The target was a GrlR family regulatory protein from an unclassified Bradyrhizobium.

Target sequence: MPGIHFTTVLSPIDDTDAPPPGTVGPEGIGNGLYSIHIRMLDGIDAGNTGVMMLQDGRIRGGDAFFDYVGAYTAANGRWKGELINREHTPAMGERPVFGGHEVGIGFSGTYDRDSAEGDATALVGKRSIRFKAVLRKLVEVEG

Starting binder sequence: SKKVTLPFDSEKEYEIFLSFFIKLTNAKTLEEILKIILEAIKVLQEEEKKGVKGVSEQLFVLFRVFLNRMKEFAENF

A model of the two together, with the target as the first chain:
């Protein structure tokens, strides 16, 4: 039946500078749009929340200060990967979460059908910052 | 580029989606686009709990607009 429709044109997802997507096994982490909540290991929960898409080994997303571009592999309830956080909003008199405008992050952890967690290390100059991330699937995305 | 067509169960659901689409398209700062996408996720998930269909596809379109807007601001920063 005819109905109410909205039509638009989507630009392709930009893979420039993205790491190659990793392998996602048959029982791999589900494709979807996820919330991410970051907890620093040495401190109080910063309350920072972002959104990210996980799709076929690709990570795309962002938060109040950074966008995320990355890749992951996943199988047998375990996942690992890398991403680059790029500063997109300088705060006058405020610092980004990681103290830099582009930060490489390596992570590994576990997942189930609707959630994932990761132990992550951000490399900022000569320093490393460790934190934990908790992801919850908000919607399924078909591949 | 890809053409995407979204059906809606009612004019109400269309207007909710269209409001977020317009807000993301017209936002002036990156902080605004993050607030808008997070609100859209919250609102549309509540509609999904009420039985509204197609929410995943709606959020996917809004998320793609969000990514494009973030890239635009980063390139012009």
């Amino acid at each position: 039946m005819p109905g109410i429709h909205f039509t638009t044109v989507l630009s392709p997802i930009d893979d420039t500078d993205a790491p190659p997507p990793g392998t996602v096994g048959p029982e791999g982490i589900g494709n979807g749009l996820y919330s991410i909540h970051i907890r620093m290991l040495d401190g109080i929960d910063a309350g920072n929340t972002g959104v990210m898409m996980l799709q076929d080994g690709r990570i795309r997303g962002g938060d109040a200060f950074f966008d995320y571009v990355g890749a992951y592999t996943a199988a047998n309830g375990r996942w690992k990967g890398e991403l680059i956080n790029r500063e997109h909003t300088p705060a006058m008199g405020e610092r980004p979460v990681f103290g830099g405008h582009e930060v490489g992050i390596g992570f590994s952890g576990t997942y189930d059908r609707d959630s994932a967690e990761g132990d992550a290390t951000a490399l900022v100059g000569k320093r490393s910052i460790r934190f934990k991330a908790v992801l919850r699937k908000l919607v399924e995305v078909e591949g | 580029s890809k053409k995407v067509t979204l059906p809606f169960d009612s004019e109400k659901e269309y207007e909710i989606f269209l409001s977020f689409f317009i807000k993301l398209t017209n936002a002036k700062t990156l902080e605004e686009i993050l607030k808008i996408i997070l609100e859209a996720i919250k609102v549309l998930q509540e509609e999904e709990k009420k039985g509204v269909k197609g929410v995943s596809e709606q959020l996917f379109v809004l998320f793609r607009v969000f990514l494009n807007r973030m890239k635009e601001f980063a390139e012009n920063f």

All structures and mutation effects described here were computed, and none was measured in an experiment.

The first step, Phe8Ile, ranked far worse than the starting design, which remained the parent, the design to beat. In the loop after the binder's strand, Phe8 had formed a backbone hydrogen bond with target Ile4 and rested against Ile4, His5 and Phe6. The mutant could not be placed reliably on the target, suggesting that a branched aliphatic side chain was no substitute for the flat ring.

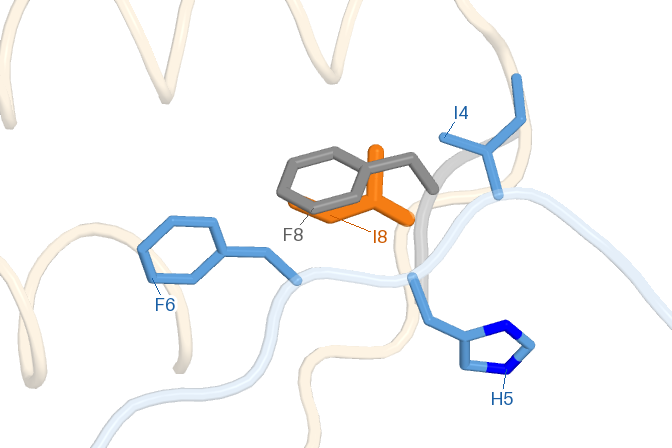
Phe8Ile is overlaid on the parent's pose, with the old side chain gray, the new one orange, and target Ile4, His5 and Phe6 blue. These views use one predicted model apiece and draw its polar contacts as dashes; the discussion ignores those that don't recur across predictions.

Tyr14His, in the binder's first helix, brought a large predicted loss and was discarded. The tyrosine had lain against target Ile4 and Phe6, and with histidine no trustworthy complex emerged. The smaller, more polar ring probably covered these hydrophobic residues poorly.

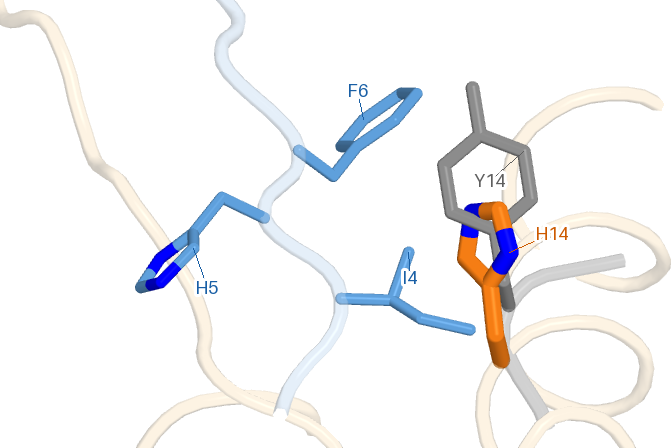
Tyr14His is shown beside target Ile4, His5 and Phe6.

Phe8Asp+Phe17Thr+Gln45Thr was predicted to be very harmful, so the parent stayed. Binder Phe8 and Phe17 had both touched target Phe6, while Gln45, in the second helix, had hydrogen-bonded to the backbone of target Leu138. Putting charged and polar groups against a hydrophobic patch was plausibly costly, but the mutant's position was uncertain and no single mutation could be blamed.

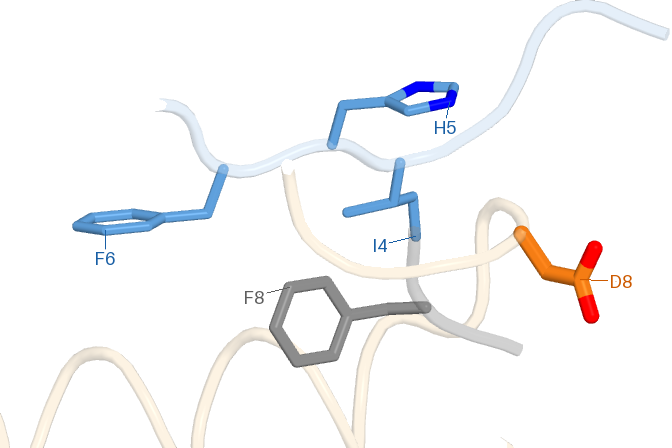
Phe8Asp is overlaid on the parent's pose near target Ile4, His5 and Phe6.

The loop mutation Ser10Tyr ranked far worse and was dropped. Serine had only grazed target Ile4, so its contacts did not explain why the mutant lacked a dependable pose. The binder's loop may have needed a small residue to hold its shape.

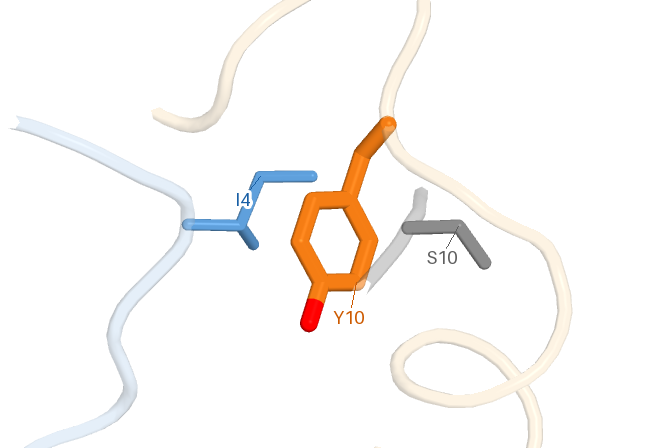
Ser10Tyr is overlaid on the parent's pose next to target Ile4.

Leu30Pro, in the second helix, gave a large predicted gain and became the parent. Proline leaned on target His88, just as leucine had. The new contacts appeared elsewhere: binder Phe21 reached target Thr8, binder Phe66 met target Gly62, and binder Phe73 joined in at target His88. A compact, rigid residue here may have let the surrounding helices settle closer to the target.

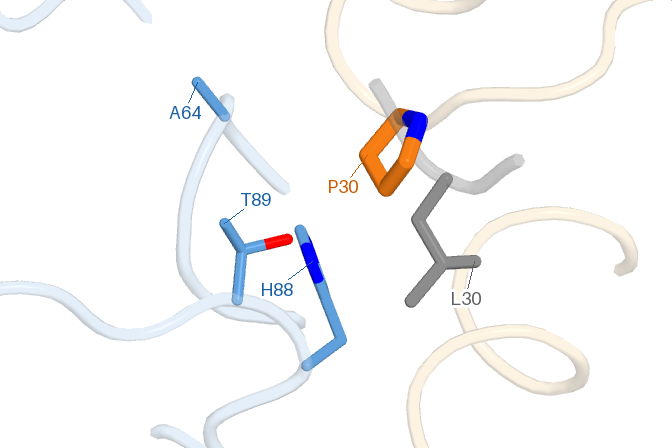
Leu30Pro is shown with target Ala64, His88 and Thr89.

Pro30Gln ranked worse than the new parent, and proline was retained. Glutamine still touched target His88 and added hydrogen bonds to His88 and Thr89. Such bonds need not pay for themselves, because a flexible polar side chain gives up both water and freedom of movement to form them. Proline's rigidity may also have been missed.

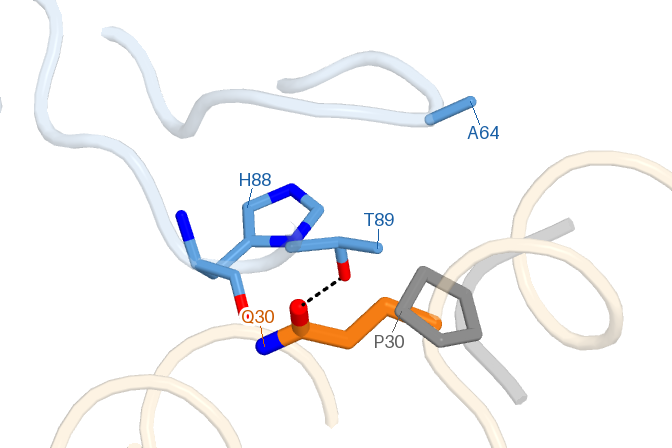
Pro30Gln is shown with target Ala64, His88 and Thr89.

In the first helix, Phe21Leu was predicted to be harmful and was not kept. Phenylalanine had spanned target Phe6 and Thr8, whereas leucine reached only Phe6. Binder Leu18 also lost touch with target Phe6, so the larger ring seemed to help seat this helix against the target's strand.

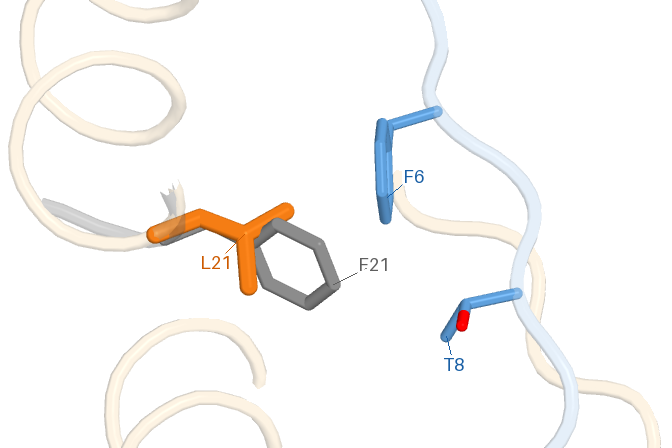
Phe21Leu appears beside target Phe6 and Thr8.

Phe60Leu, in the third helix, ranked about level with the parent and was not adopted. Leucine kept the contact with target Val141 but gave up Met53, while binder Pro30 picked up target Ala64. A smaller hydrophobic side chain was apparently enough at this position.

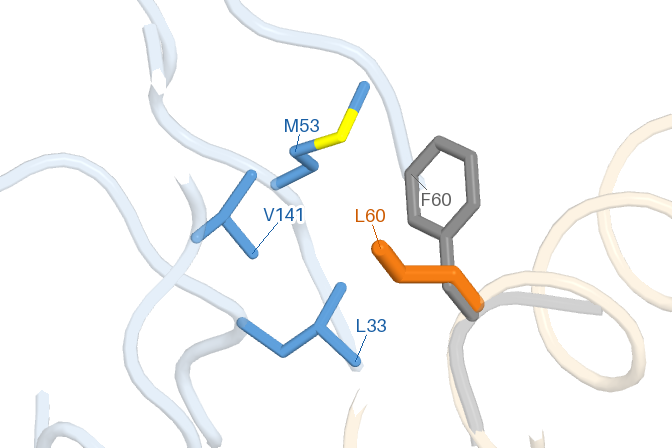
Phe60Leu appears among target Leu33, Met53 and Val141.

Pro30Phe produced a predicted loss, leaving the parent in place. The ring touched target Asp63 and Ala64 as well as His88, and binder Met70 gained target Asp67. However, binder Phe66 and Phe73 lost the contacts with target Gly62 and His88 that had arrived with proline. With leucine, glutamine and phenylalanine all ranking below proline, compactness or rigidity seemed to matter more here than extra local contacts.

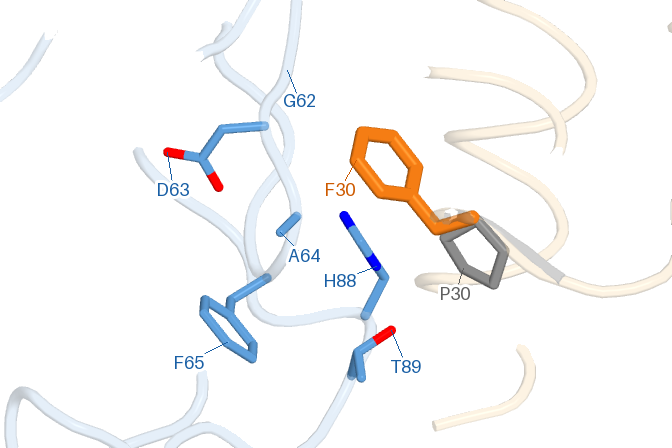
Pro30Phe is shown with nearby target residues, including Asp63, Ala64 and His88.

Phe8Tyr ranked far worse and was set aside. It added only a hydroxyl to the ring that had nestled against target Ile4, His5 and Phe6, yet the complex could no longer be modelled with confidence. Together with the isoleucine result, this suggested a site sensitive to both shape and polarity.

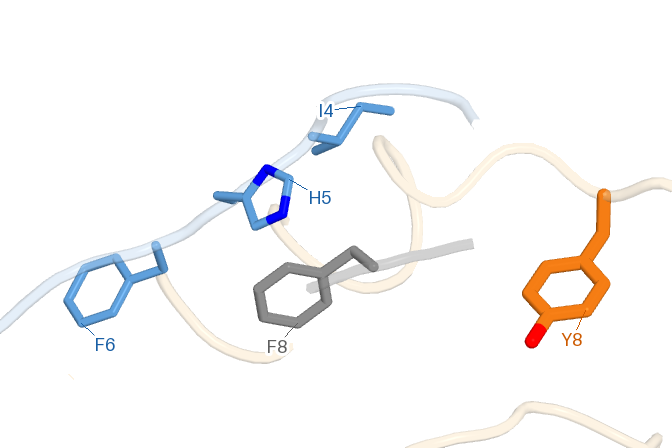
Phe8Tyr is overlaid on the parent's pose beside target Ile4, His5 and Phe6.

At the binder's C-terminus, Phe77Arg was predicted to be harmless but no improvement, so it was not carried forward. Phenylalanine had touched target Glu87, His88, Thr89, Pro90 and His101, and arginine retained only His88. That broad footprint apparently contributed little, perhaps because chain ends tend to be mobile.

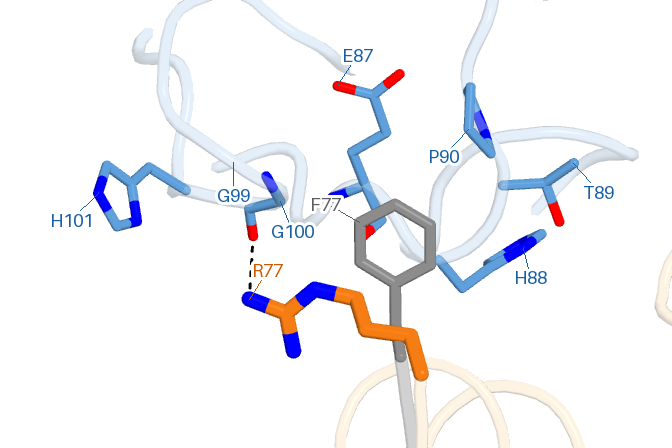
Phe77Arg is shown with nearby target residues, including Glu87, His88, Pro90 and His101.

A large predicted loss followed Leu6Ala+Phe66Leu+Lys71His, and the parent stood. In the binder's strand, Leu6 had shared a backbone hydrogen bond with target Phe6. In its third helix, Phe66 had covered target Gly62, and Lys71 had formed a salt bridge with target Asp14. The mutant had no reliable placement. Alanine favors strands less than leucine does, and histidine is usually uncharged, but this step could not separate such causes.

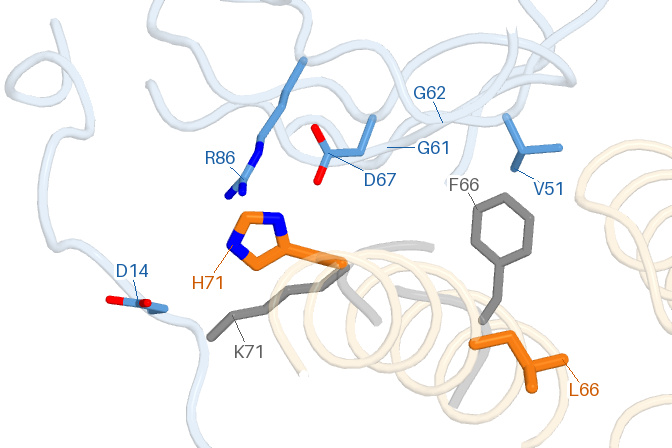
Lys71His and Phe66Leu are overlaid on the parent's pose near target residues including Asp14, Val51 and Gly62.

Leu6Phe ranked worse and was discarded. The backbone hydrogen bond to target Phe6 survived, the new ring pressed against that same residue, and binder Pro7 gained target His5. These contacts did not account for the loss.

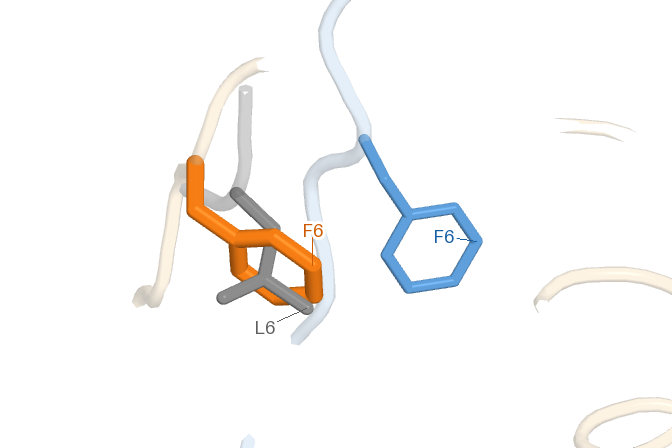
Binder Leu6Phe is shown beside the target's Phe6.

Ala74Arg, in the third helix, was predicted to be helpful and joined Pro30 in the parent. Like alanine, arginine touched target Arg86 and His88, but it also formed salt bridges with target Asp14 and Asp67. Elsewhere, binder Pro7 met target Met1. Reaching the acidic pair presumably outweighed both the nearby positive charge of target Arg86 and the loss of binder Lys71's bridge to Asp14.

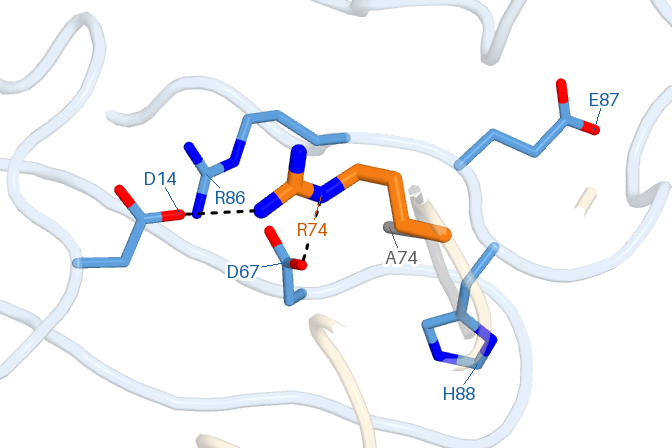
Ala74Arg is shown with target Asp14, Asp67, Arg86, Glu87 and His88.

Phe66Leu alone left the ranking essentially unchanged, and the parent kept phenylalanine. Leucine lost target Gly62 and found no lasting partner. Meanwhile, binder Met70 took up Gly62, binder Leu34 reached target Val51, and binder Lys71 regained its bridge to target Asp14, possibly compensating. Although the parent now differed, this hinted that the loss with Leu6Ala+Phe66Leu+Lys71His had come from the other mutations or from the combination.

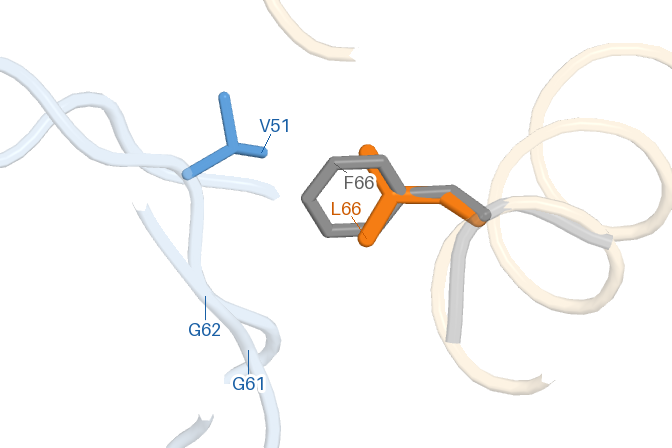
Phe66Leu appears beside target Val51, Gly61 and Gly62.

Lys3Glu+Ile37Phe+Ile41Val ranked better and was carried forward. In the binder's strand, Glu3 touched target Thr7 as lysine had, and in the second helix Val41 preserved the contact with target Leu138. Binder Ile37 had only brushed target Val51, whereas Phe37 sat against both Leu33 and Val51. Fuller coverage of that hydrophobic surface was a plausible cause, though no mutation was tested alone. Elsewhere, binder Tyr14, Leu67 and Lys71 gained target His5, Ile13 and Asp14, respectively, while binder Pro7, Val61 and Phe63 lost target Met1, Leu10 and Met52.

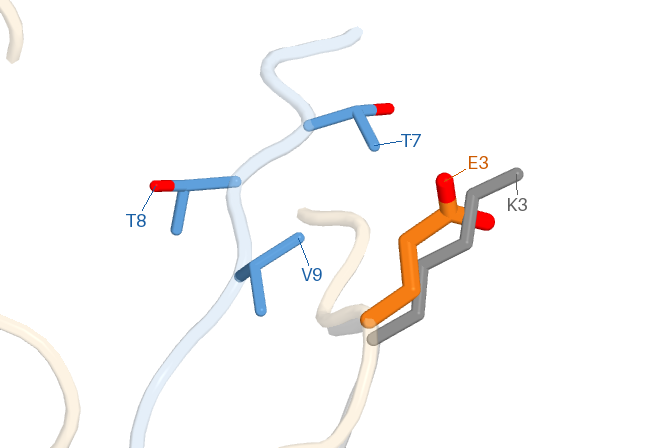
Lys3Glu is shown beside target Thr7, Thr8 and Val9.

The best design overall carried Lys3Glu+Leu30Pro+Ile37Phe+Ile41Val+Ala74Arg. It ranked far better than the start, and its interface was predicted with confidence.

Final binder sequence: SKEVTLPFDSEKEYEIFLSFFIKLTNAKTPEEILKIFLEAVKVLQEEEKKGVKGVSEQLFVLFRVFLNRMKEFRENF

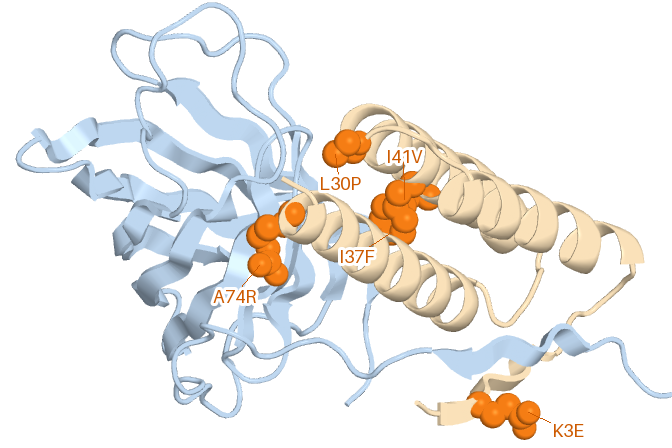
The final complex is shown with the target pale blue, the binder pale orange, and the side chains that differ from the start as orange spheres.

The predictions favored a binder whose residues 2 to 8 paired, backbone to backbone, with the target's Ile4 to Leu10 stretch. Around target Phe6, they called for particular aromatic side chains on the binder: phenylalanine at 8 and 21, and tyrosine at 14. Hydrophobic binder residues, including Phe37, Leu38 and Phe63, covered the surface formed by target Leu33, Val51 and Met53. Near target His88, the preferred residues were a compact proline at binder position 30 and a long, positive arginine at 74, within reach of target Asp67.

Binder positions 60 and 66 each tolerated leucine, and 77 tolerated arginine. The predictions argued against replacing binder Phe8, even with tyrosine, against shrinking 14 or 21, against aromatic rings at 6 or 10, and against larger side chains at 30, even those that added contacts.